Reshaping an antibody interface with a DUF4258 protein

A lysine on a target helix reached between the two chains of the starting antibody Fv, touching heavy and light chain alike. It belonged to a DUF4258 domain-containing protein from Candidatus Gottesmanbacteria, of which this sequence may be one domain.

Target: MMKIRYTKHAALEKLAILEQHNFVVTRRQIREIIFRPDHQEPGKHPFQFIASKQVDERHILRVVYRKDDDIIIVITFYPAEIGRYY

Starting design: VH: QVQLQQSGAELVKPGASVKLSCKASGYTSTNVLMQWVKQRPGQGLEWIGEIDTADGETNYNQKFKGKATLTVDTSSSTAYMQLSSLTSEDSAVYYCANHYARSIYWGQGTTLTVSS VL: DVVMTQTPLSLPVSLGDQASISCRSSQSLLQIDGNIFLHWYLQKPGQSPKLLIYKVSTRHSGVPDRFSGSGSGTDFTLKISRVEAEDLGVYFCSQSNLDTSTFGGGTKLEIK

Backbone model:
Amino acid sequence: MMKIRYTKHAALEKLAILEQHNFVVTRRQIREIIFRPDHQEPGKHPFQFIASKQVDERHILRVVYRKDDDIIIVITFYPAEIGRYY
Amino acid sequence: QVQLQQSGAELVKPGASVKLSCKASGYTSTNVLMQWVKQRPGQGLEWIGEIDTADGETNYNQKFKGKATLTVDTSSSTAYMQLSSLTSEDSAVYYCANHYARSIYWGQGTTLTVSS
Amino acid sequence: DVVMTQTPLSLPVSLGDQASISCRSSQSLLQIDGNIFLHWYLQKPGQSPKLLIYKVSTRHSGVPDRFSGSGSGTDFTLKISRVEAEDLGVYFCSQSNLDTSTFGGGTKLEIK
Repeated sequence: MMKIRYTKHAALEKLAILEQHNFVVTRRQIREIIFRPDHQEPGKHPFQFIASKQVDERHILRVVYRKDDDIIIVITFYPAEIGRYY
Repeated sequence: QVQLQQSGAELVKPGASVKLSCKASGYTSTNVLMQWVKQRPGQGLEWIGEIDTADGETNYNQKFKGKATLTVDTSSSTAYMQLSSLTSEDSAVYYCANHYARSIYWGQGTTLTVSS
Repeated sequence: DVVMTQTPLSLPVSLGDQASISCRSSQSLLQIDGNIFLHWYLQKPGQSPKLLIYKVSTRHSGVPDRFSGSGSGTDFTLKISRVEAEDLGVYFCSQSNLDTSTFGGGTKLEIK
């Protein structure tokens, strides 16, 4: 089974900070975006990817992750306006 | 303001088990990493392990596997550490510390004394 | 496991002196996202540790600007530009990676 791990930046800093700014992101949403994205593209580094999915009327959520064999490591994620990237 | 309130001092006999608690207040998030740390008198800090309160995932210092068990009750914002098969080597002050956003907050510590 | 080595073990000073404390790791602390989760704490007698520096160089709220942190890779330094009586105690560094956290052995800052 595919295991998902989070960097401490992603799990603790990003989730908490976005929550403090009234943008609640759940780990279930992150998993759905990774496995069923609206759009996926290669990231800046080898084995790195960016998965995007619309999450509300005005926003997509972009998830940056690395995939090595059966392990996914969520590096970071950020909201963006619909249409900004694709 | 974030505060961690730990349970009171414990005096127990060798071979027993004890369950220590750490109650968090000042935030409502489950995006928190709760760590547990041991400090024997006059000694440094020793990391026992951590629990991610969002999904219950734990990581343990290998030395404490089988000794410590970490759990969390998110409805009460309380983390627990059970220590089993107590010996005199387990006599120490135990701290909880939580990593929330860009800060780390410490509880006041719980003194555990294991004595015949 | 990552071993954190702190030097010196004891640092006697006069009030007003500059103090410098070293923390060295057995391997690079650079994470895959470019972050370094190295922190500094002060523990005063009879108290729990208190966060001073978050992620190498960011002072925690309320920490005086005479405290500064720096470093990269395996070598990290905490500096106190002018030691005051309230700065006395034991300083610890810590690191966190995906699996474990470890503490340095501590440095006692004390009066000559």

All structures were computer models of the complex, and all binding outcomes were predicted from them rather than measured. H: and L: mark the binder's heavy and light chains, each numbered sequentially, and unprefixed residues are the target's. Each step was compared with the parent, the best design up to then.

Step 1. H:p.Ser29Ile replaced a hydrogen-bond partner of Glu19. L:p.Ile32Val shortened a side chain lying against Thr7 and Ile73, and L:p.Asp33Leu replaced one that hydrogen-bonded to Thr7. Predicted binding was reduced, and the parent stayed. No reliable pose emerged, but losing two polar partners may have been costly.

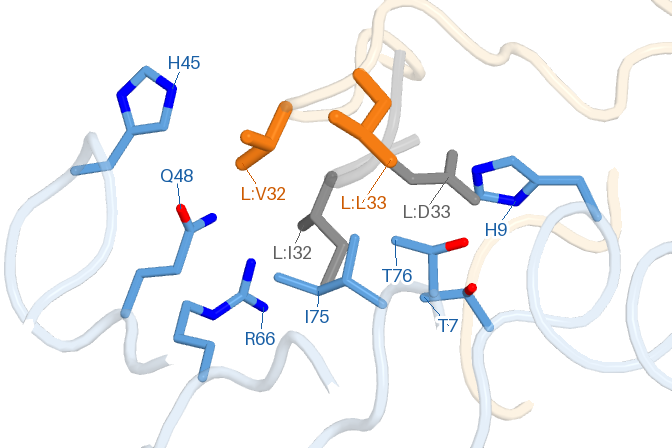
L:p.Asp33Leu and L:p.Ile32Val near Thr7, His9 and Ile75, with old side chains gray, new ones orange and target residues blue. Here and below, any dashes link polar atoms that lie close in one sampled model; the text counts only contacts that most of the models share.

Step 2. H:p.Val32Asn altered a residue grazing Leu12. L:p.Phe37Ser removed a ring resting on Lys8, His9 and Glu13, and L:p.Tyr54Trp replaced a framework residue hydrogen-bonded to Glu13. Predicted binding improved, making this the parent. H:Asn32 still grazed Leu12, L:Ser37 touched only His9, and L:Trp54 met Glu13 without a hydrogen bond. H:Arg102 and L:Lys55 also stopped packing against Glu13, so the contacts did not explain the gain.

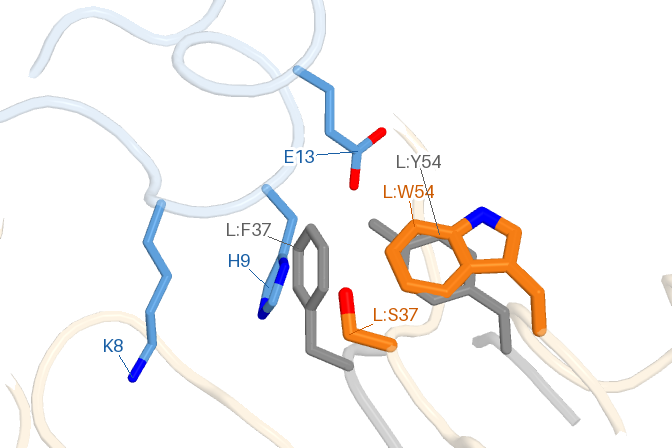
L:p.Phe37Ser and L:p.Tyr54Trp with Lys8, His9 and Glu13.

Step 3. H:p.Asn31Tyr enlarged a residue touching Leu15, H:p.Glu57Asp shortened the salt-bridge partner of Lys3, and H:p.Ala101Glu charged a position skimming Glu13, Ala16, Ile17 and Gln20. The set was predicted to be severely damaging and was dropped. Without a dependable pose, crowding by the tyrosine and repulsion from Glu13 remained only possibilities.

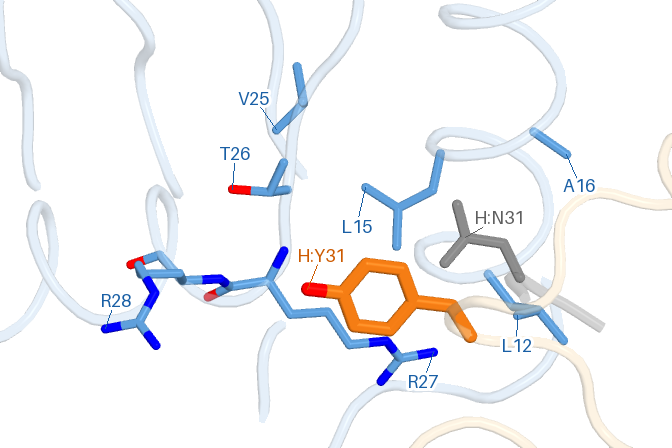
H:p.Asn31Tyr, overlaid on the parent's pose, near Leu12, Leu15, Ala16 and Arg27.

Step 4. H:p.Leu33Ile reshaped a side chain touching Lys8, and H:p.Arg102Glu reversed the charge of one lying against Ile17. The pair was expected to help and was carried forward. H:Ile33 reached both Lys8 and Leu12, H:Glu102 still met Ile17, and L:Asp33 picked up His9. Isoleucine's branching may have fitted the helix better, though neither swap was tested alone.

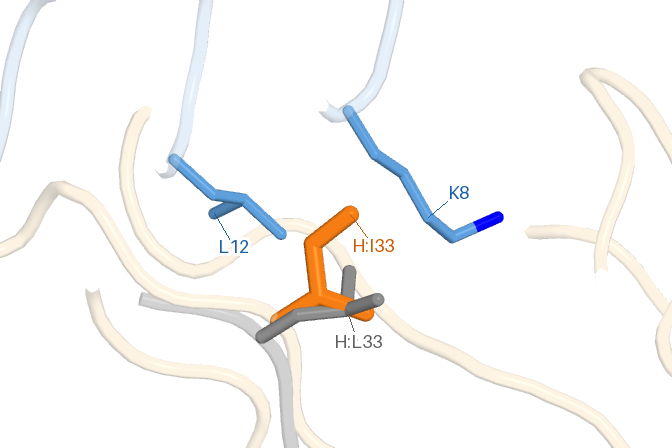
H:p.Leu33Ile beside Lys8 and Leu12.

Step 5. H:p.Ala54Val added bulk against Arg27, L:p.Ile32Leu rearranged a contact with Thr7 and Ile75, and L:p.Trp54Tyr restored tyrosine where tryptophan brushed Glu13. The variant was far inferior by the score, so the parent remained. It could not be placed with confidence, leaving a poor steric fit as no more than a guess.

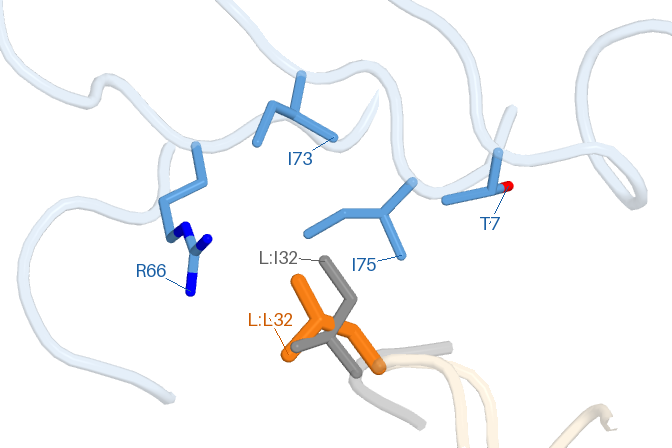
L:p.Ile32Leu among Thr7, Arg66, Ile73 and Ile75.

Step 6. H:p.Asp55Ala, H:p.Glu57Arg and L:p.Lys55Leu replaced the salt-bridge partners of Arg27, Lys3 and Glu13, respectively. Predicted binding fell sharply, and the swaps were discarded. No trustworthy pose was found. Removing three charge pairs, with an arginine now near Lys3, was a plausible cause.

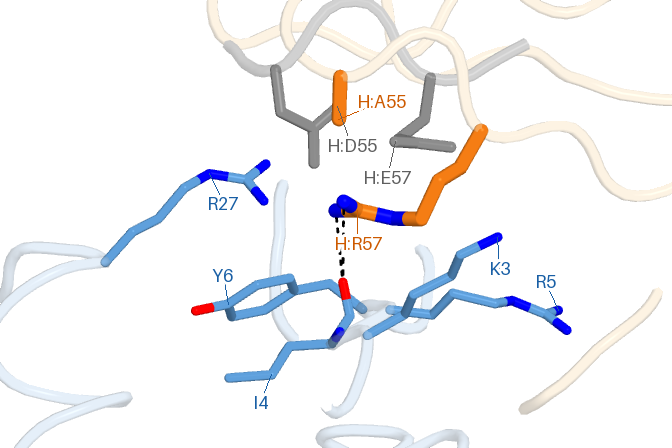
H:p.Glu57Arg and H:p.Asp55Ala with Lys3, Arg5 and Arg27.

Step 7. H:p.Asn32His put a ring where asparagine grazed Leu12, and H:p.Asp55Asn neutralized a salt-bridge partner of Arg27. Together they were expected to hurt badly and were not kept. H:His32 had no stable contact, H:Asn55 hardly reached Arg27, and light-chain packing on His9 and Ile73 was lost. An amide probably could not replace the carboxylate's attraction to arginine, although the histidine may have shared the blame.

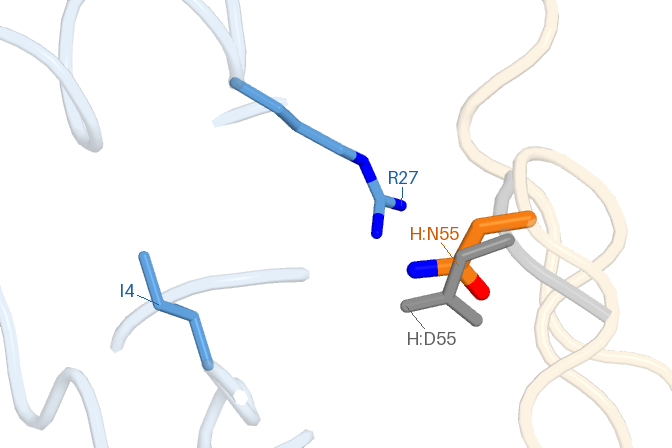
H:p.Asp55Asn with Ile4 and Arg27.

Step 8. L:p.Ser37Leu and L:p.Thr100Ser changed residues with no lasting target contact, while L:p.Lys55Arg replaced a salt-bridge partner of Glu13. The combination was predicted to be advantageous and became the parent. L:Leu37 packed against Lys8 and His9, L:Arg55 hydrogen-bonded to His9, and L:Ser100 brushed Lys8. H:His99 traded Leu12 for a hydrogen bond to Glu13, H:Tyr100 bonded to Gln20, and L:Asp33 let go of His9. The added packing and hydrogen bonds likely outweighed the lost bridge.

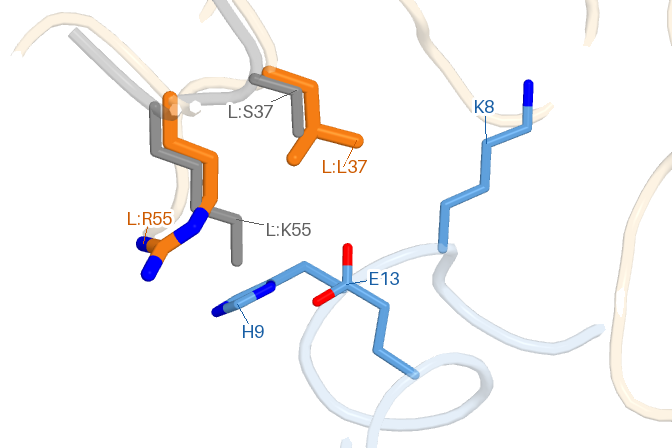
L:p.Lys55Arg and L:p.Ser37Leu with Lys8, His9 and Glu13.

Step 9. L:p.Trp54Tyr and L:p.Arg55Lys restored the starting residues where the parent touched Glu13 and His9, respectively. Predicted binding was reduced, so tryptophan and arginine stayed. L:Tyr54 hydrogen-bonded to Glu13, and L:Lys55 bridged to it while holding His9, but H:His99 lost its packing on Lys8. That loss may have mattered more than the extra polar bonds.

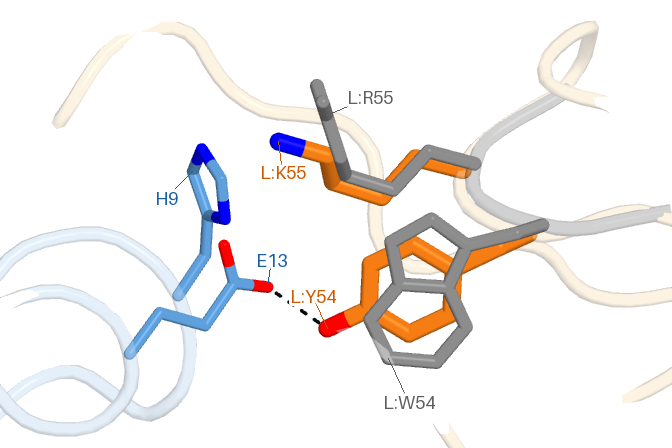
L:p.Arg55Lys and L:p.Trp54Tyr with His9 and Glu13.

Step 10. H:p.Glu57Asp shortened the partner of Lys3, H:p.Ala101Val enlarged the residue skimming Glu13, Ala16, Ile17 and Gln20, and L:p.Thr58Ile changed one with no steady contact. Predicted binding was essentially unchanged, and the parent was retained. H:Asp57 bridged both Lys3 and Arg5, H:Val101 packed against Ala16 and Ile17, and H:Asn59 bonded to Arg5. Losing H:Ile33's contact with Lys8 and H:Tyr100's bond to Gln20 may have offset these gains.

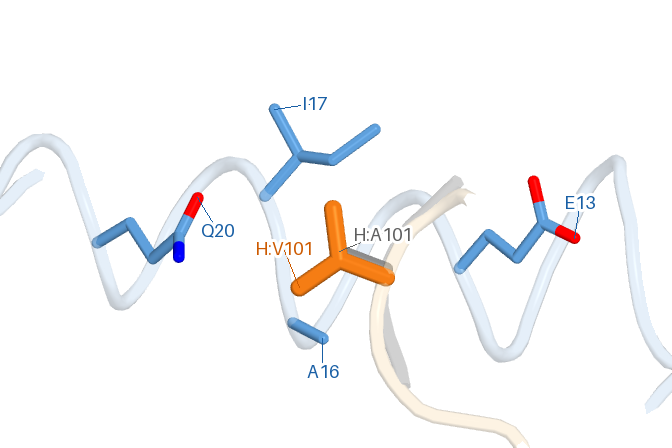
H:p.Ala101Val facing Glu13, Ala16, Ile17 and Gln20.

Step 11. H:p.Asn31Lys replaced a residue that now touched Leu15 and Ala16 and hydrogen-bonded to Glu19 and Arg27. H:p.Asn32Trp and H:p.Ala54Met added bulk beside Leu12 and Arg27, respectively. Predicted binding dropped steeply, and none was kept. The pose was uncertain, but crowding and a positive charge near Arg27 were both plausible causes.

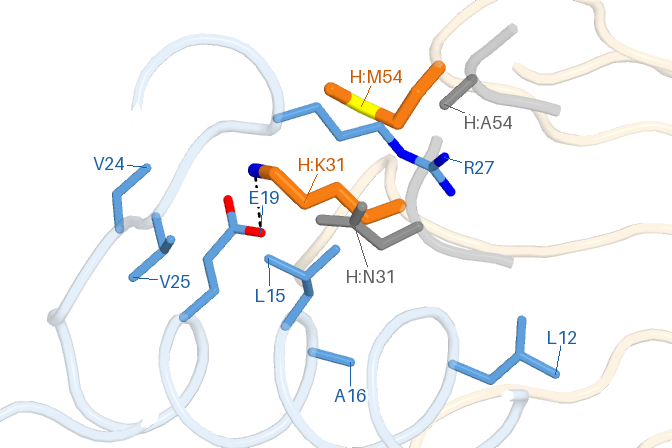
H:p.Asn31Lys and H:p.Ala54Met near Leu15, Ala16, Glu19 and Arg27.

Step 12. H:p.Ala101Val, at the position skimming the helix, and L:p.Thr58Ile, away from the target, returned without the third swap. They were predicted to be tolerated, with no gain to displace the parent. Valine again met Ala16 and Ile17, while the bond to Gln20 and L:Trp54's packing on Glu13 disappeared. Comparison with step 10 suggested that H:p.Glu57Asp was roughly neutral.

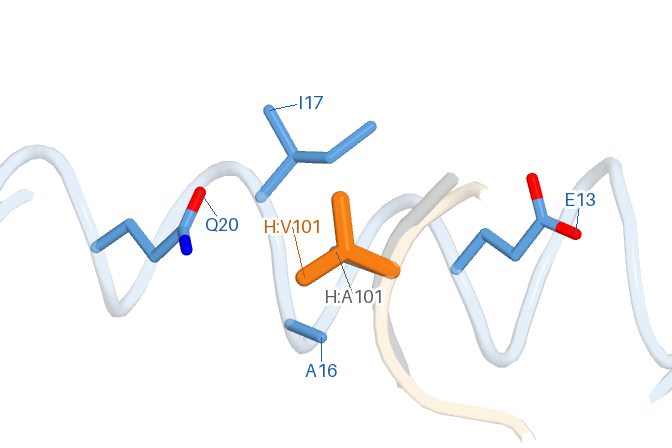
H:p.Ala101Val alongside Glu13, Ala16, Ile17 and Gln20.

Step 13. H:p.Asn32Met lengthened the residue grazing Leu12, and L:p.Asp99Gln neutralized the salt-bridge partner of Arg5. By the score this was much inferior, and it was set aside. H:Met32 found no stable contact, L:Gln99 scarcely touched Arg5, and H:Tyr100 lost its bond to Gln20. The broken charge pair was a likely contributor, though methionine could also have disturbed its loop.

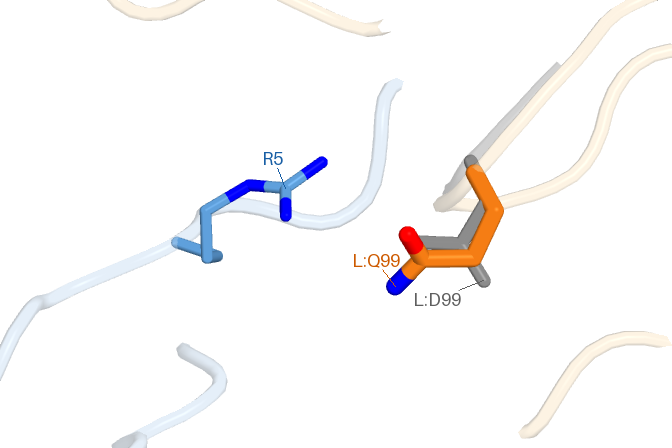
L:p.Asp99Gln beside Arg5.

Step 14. L:p.Ile32Leu altered packing on Thr7, Ile73 and Ile75. L:p.Asp33Val replaced a residue touching Thr7 and hydrogen-bonded to the Ala10 backbone, and L:p.Leu37Phe returned a ring beside Lys8 and His9. These swaps were expected to hurt greatly and were dropped. L:Leu32 kept only Ile75, L:Val33 shifted to His9, Ile75 and Thr76, and L:Phe37 added Glu13, while H:His99 left Lys8 and Glu13 for Leu12. New hydrogen bonds to Arg5 and Glu13 apparently could not make up for the lost hold on Thr7 and Ala10.

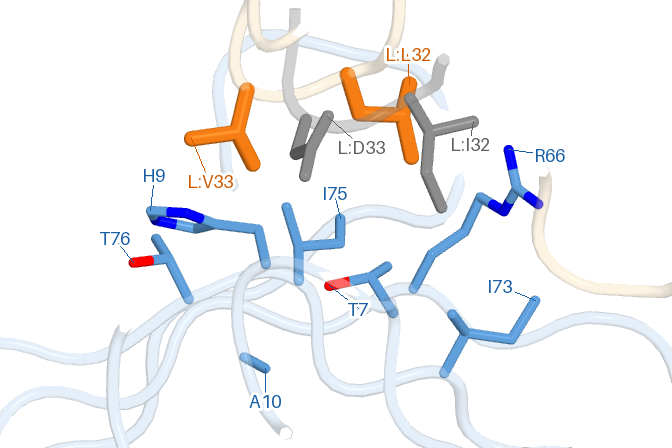
L:p.Asp33Val and L:p.Ile32Leu near Thr7, Ala10, Ile73 and Ile75.

Step 15. H:p.Ala101Ile enlarged the residue skimming the helix, H:p.Glu102Gly removed an acid touching Ile17 near the like-charged Glu13, and L:p.Arg55Leu replaced a hydrogen-bond partner of His9. Predicted binding stayed about level, and the parent stood. H:Ile101 covered Ala16, Ile17 and Gln20, the H:Gly102 backbone bonded to Glu13, and L:Leu55 still touched His9. However, H:Ile33 lost Lys8 and H:His99 lost Glu13, so gains and losses probably cancelled.

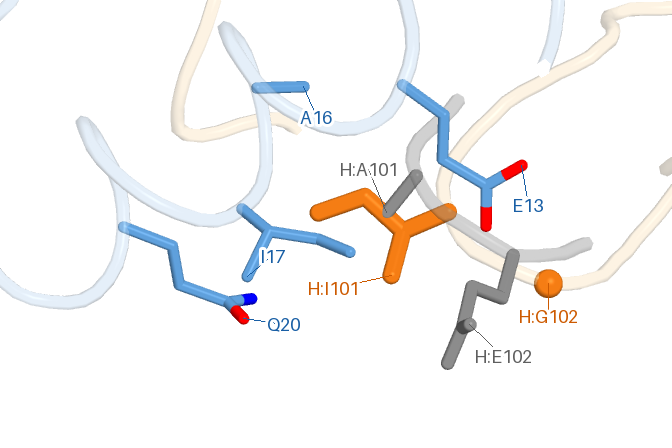
H:p.Ala101Ile and H:p.Glu102Gly with Glu13, Ala16, Ile17 and Gln20.

Step 16. H:p.Asn32His and L:p.Ser101Ile enlarged residues that only brushed Leu12 and Lys8, respectively. The pair was predicted to be highly damaging and was discarded. No convincing pose resulted, and such faint contacts explained little. Either position may have lacked room or helped shape its loop.

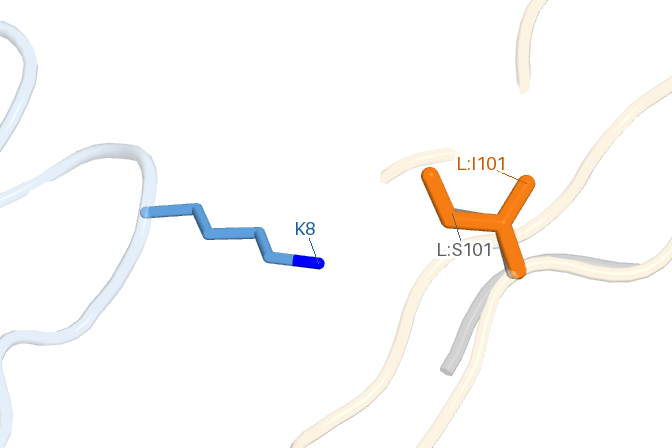
L:p.Ser101Ile, overlaid on the parent's pose, near Lys8.

Step 17. H:p.His99Lys replaced a ring that touched Lys8 and hydrogen-bonded to Glu13, and L:p.Leu37Glu charged a side chain resting on Lys8 and His9. Predicted binding was greatly reduced, leaving the parent in place. H:Lys99 sat near the like-charged Lys8, and L:Glu37 only skimmed His9. Repulsion and lost packing probably outweighed a new bridge from L:Arg55 to Glu13.

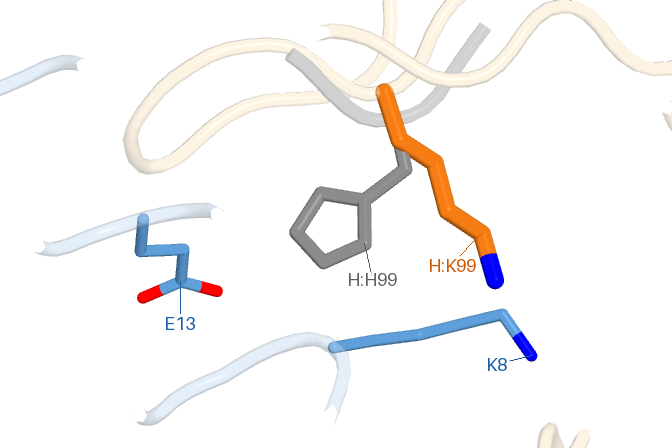
H:p.His99Lys with Lys8 and Glu13.

The best design came from step 8. Relative to the start, it carried H:p.Val32Asn, H:p.Leu33Ile, H:p.Arg102Glu, L:p.Phe37Leu, L:p.Tyr54Trp, L:p.Lys55Arg and L:p.Thr100Ser. Its predicted binding was greatly improved, and its interface was modelled with moderate confidence.

Final design: VH: QVQLQQSGAELVKPGASVKLSCKASGYTSTNNIMQWVKQRPGQGLEWIGEIDTADGETNYNQKFKGKATLTVDTSSSTAYMQLSSLTSEDSAVYYCANHYAESIYWGQGTTLTVSS VL: DVVMTQTPLSLPVSLGDQASISCRSSQSLLQIDGNILLHWYLQKPGQSPKLLIWRVSTRHSGVPDRFSGSGSGTDFTLKISRVEAEDLGVYFCSQSNLDSSTFGGGTKLEIK

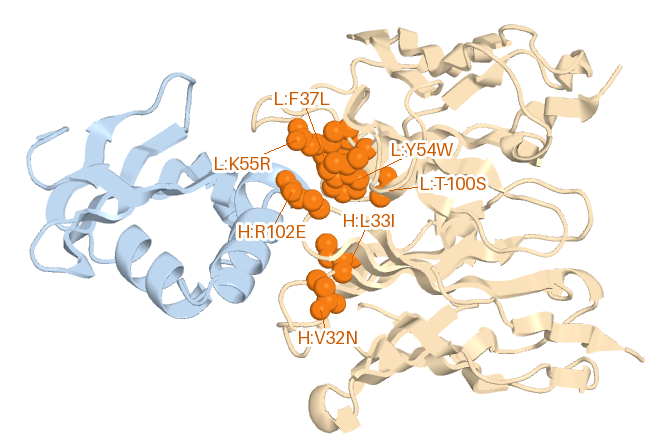
The final complex, with the target pale blue, the binder pale orange and side chains that differ from the start as orange spheres.

The predictions favored acids facing the target's basic residues: H:Glu50 at Lys8, H:Asp52 and H:Asp55 at Arg27, L:Asp99 at Arg5, and either glutamate or aspartate at H:57 for Lys3. They also favored uncharged packing around Lys8 and His9 from H:Ile33, H:His99 and L:Leu37, with L:Trp54 and L:Arg55 together beside Glu13 and His9. The preferred designs kept branched L:Ile32 against Thr7, Ile73 and Ile75, and small polar side chains at H:Ser29, H:Asn31 and L:Asp33 for hydrogen bonds to Glu19, Arg27 and the Ala10 backbone.

Variants with larger hydrophobic residues at H:101 brought no net predicted gain. The predictions disfavored neutralizing the partners of Arg5 or Arg27, placing positive charge near Lys3 or Lys8, and enlarging H:31, H:32, H:54 or L:101. Because swaps always came in groups, these preferences remained inferences about individual positions.